The target was a conserved protein of the DIM6/NTAB family from Micrococcaceae.

Target sequence: MTLTHEPHTAAWDTDLSLGNLRSGLSAFPTGVVALAGLADDVPEVMVSSSFGVGISWEPALVSFSAQNSSRTWPRLRRAGAIGVSLLAADQTPLCRQLASREGARFAGLDVHRSPHDALLIGGSSLWLETRVHAEVPAGDHTVVLLEVTAFADHTDTAPPAALHRNLFHGLRAL

Starting binder: SDDDDEDDEGLTDDQYLKRASGLLDKFEALMKKWKNNGKKEKYIKKAAKVYKKIDDAYDDVEVLLDVGKYQSIVDNYEEQQ

All structures and binding outcomes here were predicted by computation, and none was measured experimentally.

## Round 1: positions 16, 32 and 75

The starting binder, our first reference, received three swaps: tyrosine 16 to alanine, lysine 32 to glutamate and aspartate 75 to glutamate. Tyr16 in helix 1 had rested on the target's Glu102, while Lys32 had no steady partner. Asp75 in helix 3 had lain against the target's Leu18 and Gly19, forming a salt bridge with Arg22.

This variant gave a large loss of predicted affinity. It had no reliable bound arrangement, so no individual swap could be blamed.

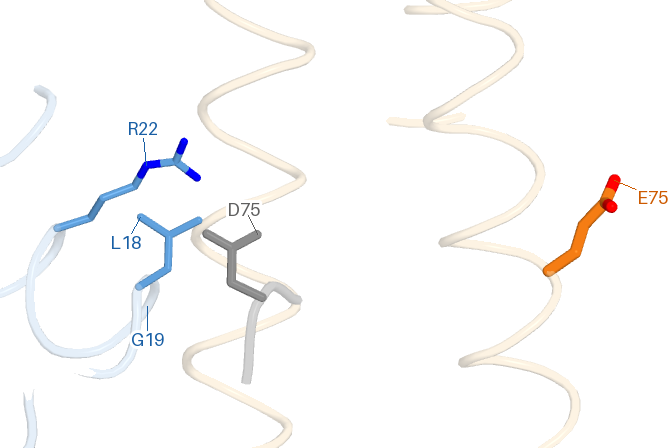
Aspartate 75 to glutamate, overlaid on the reference's pose near target Leu18, Gly19 and Arg22, with the old side chain gray, the new one orange and target residues blue. Throughout, dashed lines are the polar contacts of just the one model drawn; the text counts only contacts that most of the models share.

## Round 2: positions 58 and 75

The swaps were tyrosine 58 to glutamine and aspartate 75 to methionine. Tyr58, in the loop after helix 2, had packed against the target's Arg96, Ala99 and Ser100, its backbone hydrogen-bonding to Arg101.

Predicted binding was severely impaired, and the binder's placement became uncertain. Losing a broad aromatic surface, the charge facing the target's Arg22, or both could have been responsible.

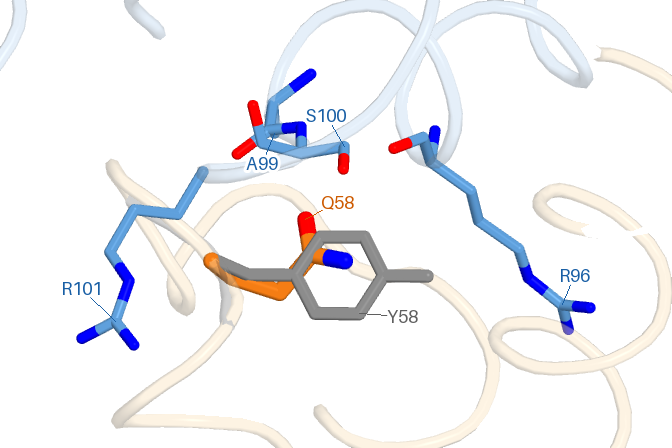
Tyrosine 58 to glutamine, with target Arg96, Ala99, Ser100 and Arg101.

## Round 3: positions 16 and 79

Next came tyrosine 16 to leucine, beside the target's Glu102, and glutamate 79 to alanine. Glu79 in helix 3 had hydrogen-bonded to the backbone of the target's Leu18.

All told, this variant was predicted to bind far more weakly, with no dependable pose. Alanine's side chain cannot hydrogen-bond, but its effect could not be separated from the leucine's.

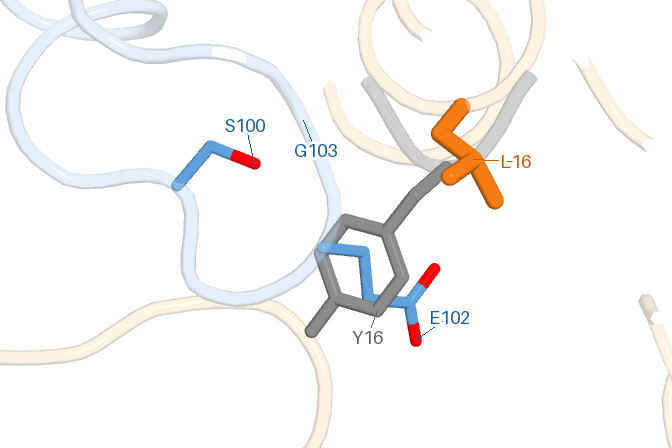
Tyrosine 16 to leucine, with target Ser100, Glu102 and Gly103.

## Round 4: positions 63, 69 and 75

This round combined valine 63 to threonine, lysine 69 to isoleucine and, again, aspartate 75 to glutamate. The loop's Val63 had nestled against the target's Val32, Ser49 and Cys95, while Lys69 in helix 3 only grazed Asn166.

Predicted affinity fell sharply, and no trustworthy complex emerged. Threonine resembles valine in shape, but its hydroxyl may have suited this largely nonpolar patch poorly. The other swaps remained equally suspect.

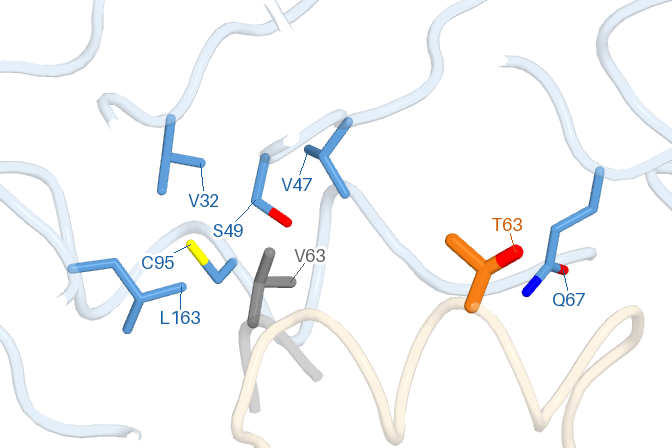
Valine 63 to threonine, overlaid on the reference's pose among target Val32, Val47, Ser49, Gln67, Cys95 and Leu163.

## Round 5: positions 62 and 65

The swaps were glutamate 62 to aspartate and leucine 65 to proline. The loop's Glu62 had brushed the target's Ser49, Leu163 and Asn166. Leu65, at the start of helix 3, had packed on the target's Leu167 and Phe168.

Modelled binding improved, and this variant became the reference. Pro65 sat against the target's Asn166 and Phe168, while Asp62 lightly touched Arg22, Ser49 and Leu163. The binder's Asp59 also gained a hydrogen bond to the target's Ser70. Proline is well tolerated at the start of a helix and may have steadied the adjoining loop, though neither swap was tested alone.

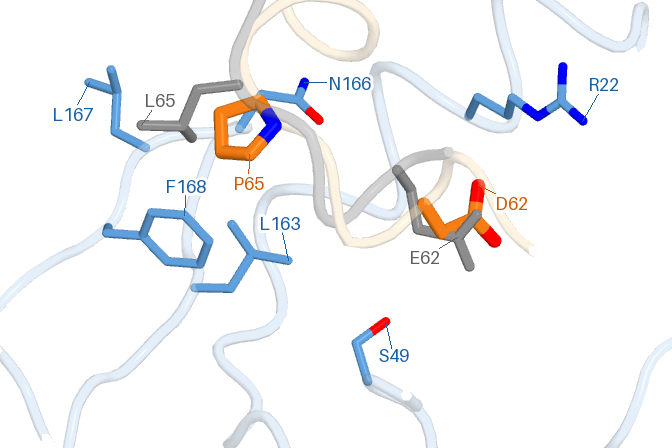
Leucine 65 to proline and glutamate 62 to aspartate, with target Arg22, Ser49, Leu163, Asn166, Leu167 and Phe168.

## Round 6: positions 13, 16 and 55

Here the swaps were aspartate 13 to lysine, tyrosine 16 to glutamate and aspartate 55 to leucine. In helix 1, Asp13 and Tyr16 had covered the target's Glu102 to Ala104. The backbone of Asp55 in helix 2 had hydrogen-bonded to the target's Arg101.

Overall, the variant was predicted to bind more strongly, and all three swaps were carried forward. The new residues kept the old contacts, and Lys13 added a backbone-to-backbone hydrogen bond with the target's Ala104. The binder's Asp59 lost its Ser70 bond but gained a salt bridge to the target's Arg105. A subtle reseating of the binder may have helped; charge alone could not explain accepting Glu16 beside the target's Glu102.

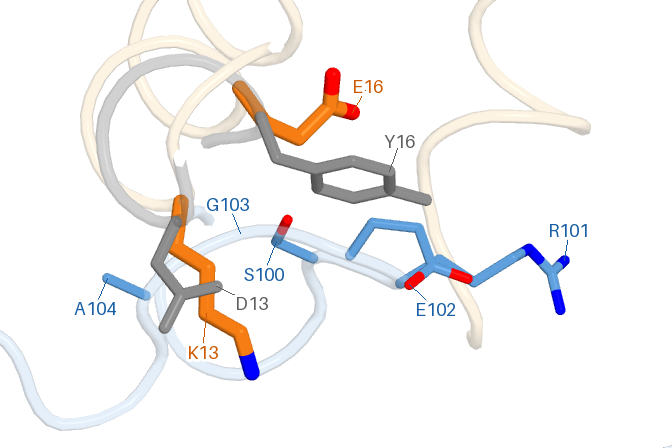
Tyrosine 16 to glutamate and aspartate 13 to lysine, with target Ser100 through Ala104.

## Round 7: positions 24, 62 and 75

This variant carried leucine 24 to serine, aspartate 62 to valine and aspartate 75 to leucine. Leu24 in helix 1 had leaned on the target's Arg96. Asp62 had only glancing contacts, and Asp75 by now just skimmed the target's Gly19.

The result was a large drop in predicted affinity. Ser24 hydrogen-bonded to the target's Arg96, Leu75 packed on Leu18 and Gly19, and Val62 remained peripheral. However, binder residues 55 and 56 lost their backbone bonds to the target's Arg101. Those losses, or the removal of negative charge near its Arg22, may have outweighed the new contacts.

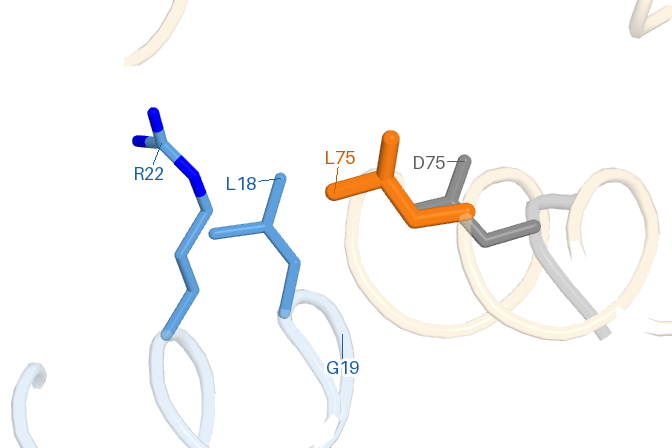
Aspartate 75 to leucine, with target Leu18, Gly19 and Arg22.

## Round 8: positions 17 and 21

Helix 1 received leucine 17 to asparagine and serine 21 to tryptophan. Leu17 had packed on the target's Gln97, and Ser21 had hydrogen-bonded to its Arg96.

Computed binding was impaired. Asn17 lay against the target's Gly103 and Ala104, bonding to the latter's backbone, while Trp21 rested on Arg96 without the hydrogen bond. A small polar residue may have suited that arginine better than a bulky ring, although the lost leucine could also have mattered.

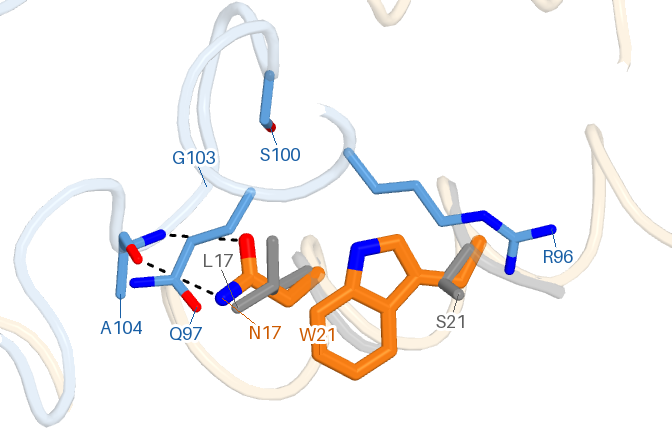
Leucine 17 to asparagine and serine 21 to tryptophan, with target Arg96, Gln97, Ser100, Gly103 and Ala104.

## Round 9: positions 59 and 63

The loop received aspartate 59 to tyrosine and valine 63 to alanine. Asp59 had formed salt bridges with the target's Arg101 and Arg105 and hydrogen bonds with Thr72 and the Ala99 backbone. Val63 had packed on the target's Val47, Ser48, Ser49 and Cys95.

Taken together, these swaps gave much weaker predicted binding. Tyr59 kept the backbone bond and lay against the target's Arg71 and Arg101, but could not form salt bridges. Ala63 scarcely reached its neighbours. Both charge pairing and snug packing had been given up, and either could explain the decline.

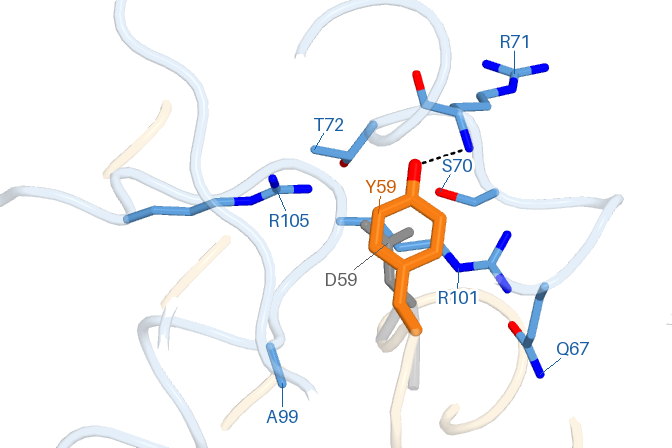
Aspartate 59 to tyrosine, with target Gln67, Ser70, Arg71, Thr72, Ala99, Arg101 and Arg105.

## Round 10: positions 61 and 66

The swaps were valine 61 to leucine and aspartate 66 to threonine. The loop's Val61 had no stable target contact, whereas Asp66 in helix 3 had formed a salt bridge with the target's Arg96.

This pair yielded a gain in predicted affinity and became the reference. Leu61 merely brushed the target's Arg22, and Thr66 its Arg96, so their own contacts did not explain the gain. The benefit may have been indirect, since the binder's Asp60, Val63 and Gln71 picked up packing against the target's Val47, Val32 and Gly19, respectively.

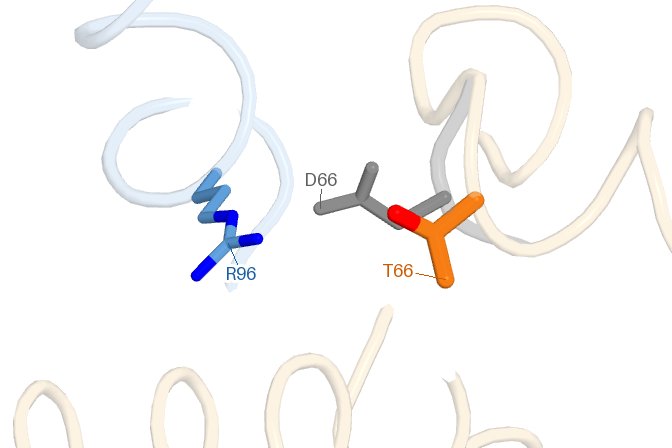
Aspartate 66 to threonine, with target Arg96.

## Round 11: positions 13 and 71

Next came lysine 13 to tyrosine and glutamine 71 to asparagine. Lys13 had packed on the target's Gly103 and Ala104, with a backbone bond to the latter. Gln71 in helix 3 had touched the target's Gly19 and hydrogen-bonded to Arg22.

Modelled binding was greatly impaired. Tyr13 kept the packing but not the backbone bond, and Asn71 hardly reached the target's Arg22. Asparagine is one carbon shorter than glutamine and probably could not span the gap, though either swap might have dominated.

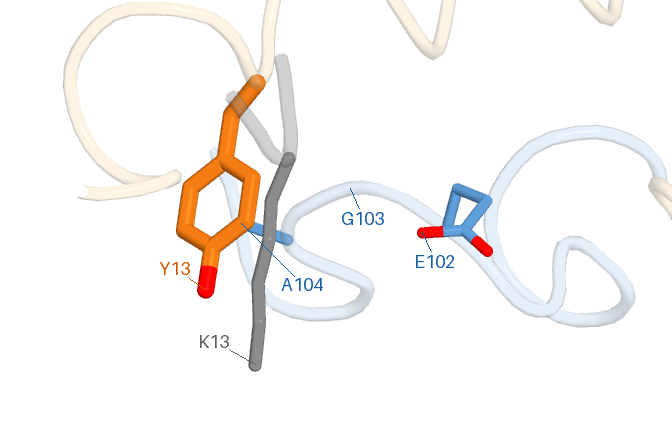
Lysine 13 to tyrosine, with target Glu102, Gly103 and Ala104.

## Round 12: positions 16 and 55

The swaps were glutamate 16 to arginine and leucine 55 to glutamine. Glu16 had rested on the target's Glu102 and Gly103, and the Leu55 backbone had bonded to its Arg101.

On balance, the variant was expected to bind more weakly. Arg16 packed on the target's Glu102 and bonded to its backbone, but formed no salt bridge. Gln55 lost the bond to the target's Arg101, and the binder's Lys13 lost its bond to Ala104. The seemingly complementary charge apparently did not make up for these losses.

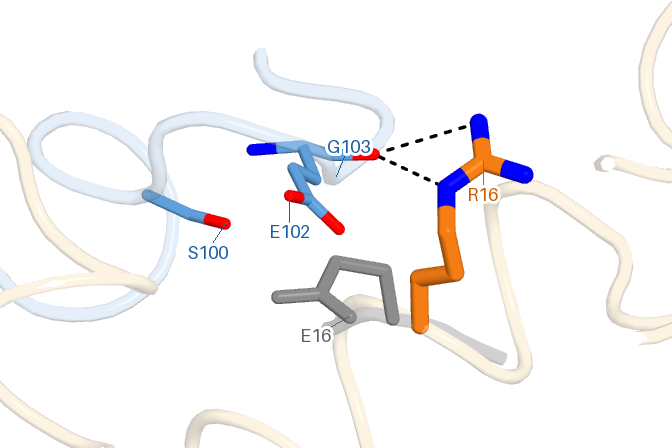
Glutamate 16 to arginine, with target Ser100, Glu102 and Gly103.

## Round 13: positions 57 and 59

This round paired alanine 57 to glutamate with aspartate 59 to glutamine. Ala57, ending helix 2, had bonded backbone to backbone with the target's Arg101, and Asp59 had paired with its Arg101 and Arg105.

Predicted affinity suffered a large loss. Both positions kept their backbone bonds, and Gln59 hydrogen-bonded to the target's Thr72, but the salt bridges from position 59 vanished, as did that between the binder's Asp62 and the target's Arg22. As with tyrosine, a neutral residue seemed a poor match for the arginines around position 59.

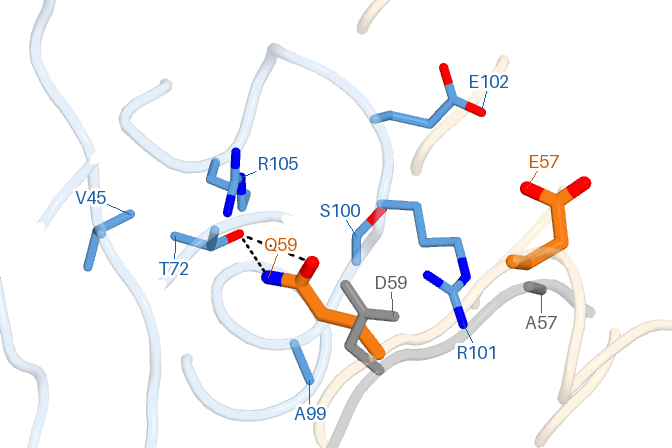
Aspartate 59 to glutamine and alanine 57 to glutamate, with target Val45, Thr72, Ala99 through Glu102, and Arg105.

## Round 14: positions 57 and 59

The same positions, both contacting the target's Arg101, received alanine 57 to lysine and aspartate 59 to glutamate.

Computed binding was impaired, though less severely. Lys57 kept the backbone bond. Glu59 retained the salt bridge to the target's Arg105 and hydrogen-bonded along Ser70 to Thr72, but let go of Arg101. Keeping the charge may have limited the damage, while the shorter aspartate seemed better placed to engage both arginines. Lys57 may also have contributed.

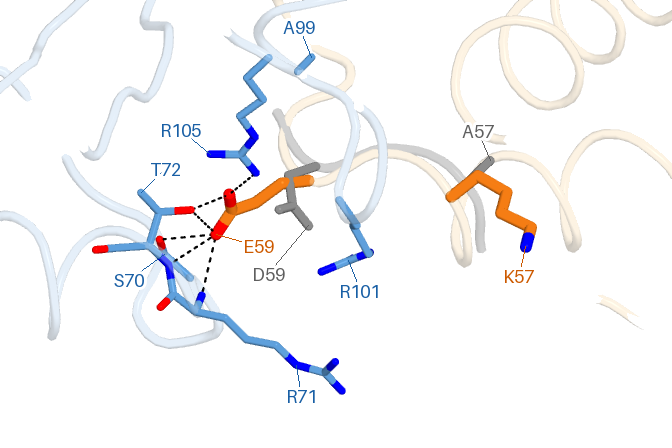
Aspartate 59 to glutamate and alanine 57 to lysine, with target Ser70, Arg71, Thr72, Ala99, Arg101 and Arg105.

## Round 15: positions 17 and 64

The swaps were leucine 17 to methionine and leucine 64 to arginine. Leu17 had packed on the target's Gln97, Gly103 and Ala104, and the loop's Leu64 on its Arg96.

In all, the variant was predicted to bind far more weakly. Met17 kept the leucine's contacts and added the target's Ser100, whereas Arg64 only grazed Cys95, Arg96 and Ala99. Replacing nonpolar packing with a positive charge beside the target's Arg96 was the likelier cause, although it was not isolated.

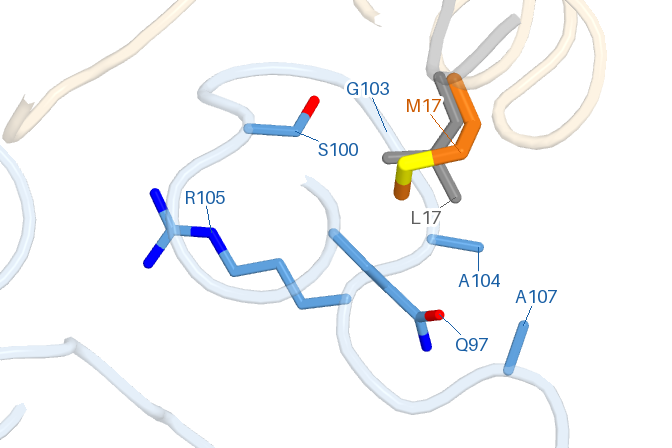
Leucine 17 to methionine, with target Gln97, Ser100, Gly103, Ala104, Arg105 and Ala107.

## What the predictions favor

The best design came from round 10 and included the swaps of rounds 5 and 6. Its modelled interface was confident, and its predicted binding far exceeded that of the starting binder.

Final binder: SDDDDEDDEGLTKDQELKRASGLLDKFEALMKKWKNNGKKEKYIKKAAKVYKKILDAYDDLDVLPTVGKYQSIVDNYEEQQ

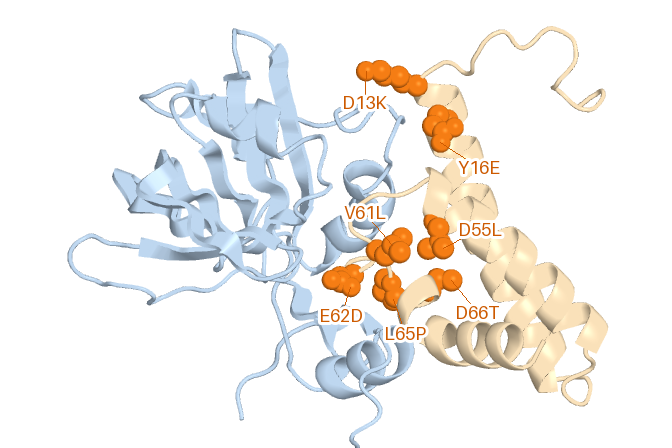
The final complex, with the target pale blue, the binder pale orange and side chains that differ from the start as orange spheres.

Because swaps always came in groups, each positional preference remained an inference. The predictions favored a loop with aromatic Tyr58, short acidic Asp59 between the target's Arg101 and Arg105, and nonpolar Val63 and Leu64, leading into Pro65 against the target's Phe168. Just before that loop, the backbone of binder residues 55 to 57 held the target's Arg101.

In helix 1, they favored Lys13, Glu16 and Leu17 along the target's Gln97 and Glu102 to Ala104, with small polar Ser21, nonpolar Leu24 and acidic Asp25 around its Arg96. Near the target's Arg22, they favored acidic Asp62 and the reach of Gln71. Every variant replacing the binder's Asp75 fared much worse, although that residue made no firm contact in the final complex.

The changes to avoid, on these predictions, were neutralizing or lengthening binder residue 59, making residue 63 smaller or polar, putting a positive charge at 64, and giving up backbone hydrogen bonds to the target's Arg101 and Ala104 for new side-chain contacts.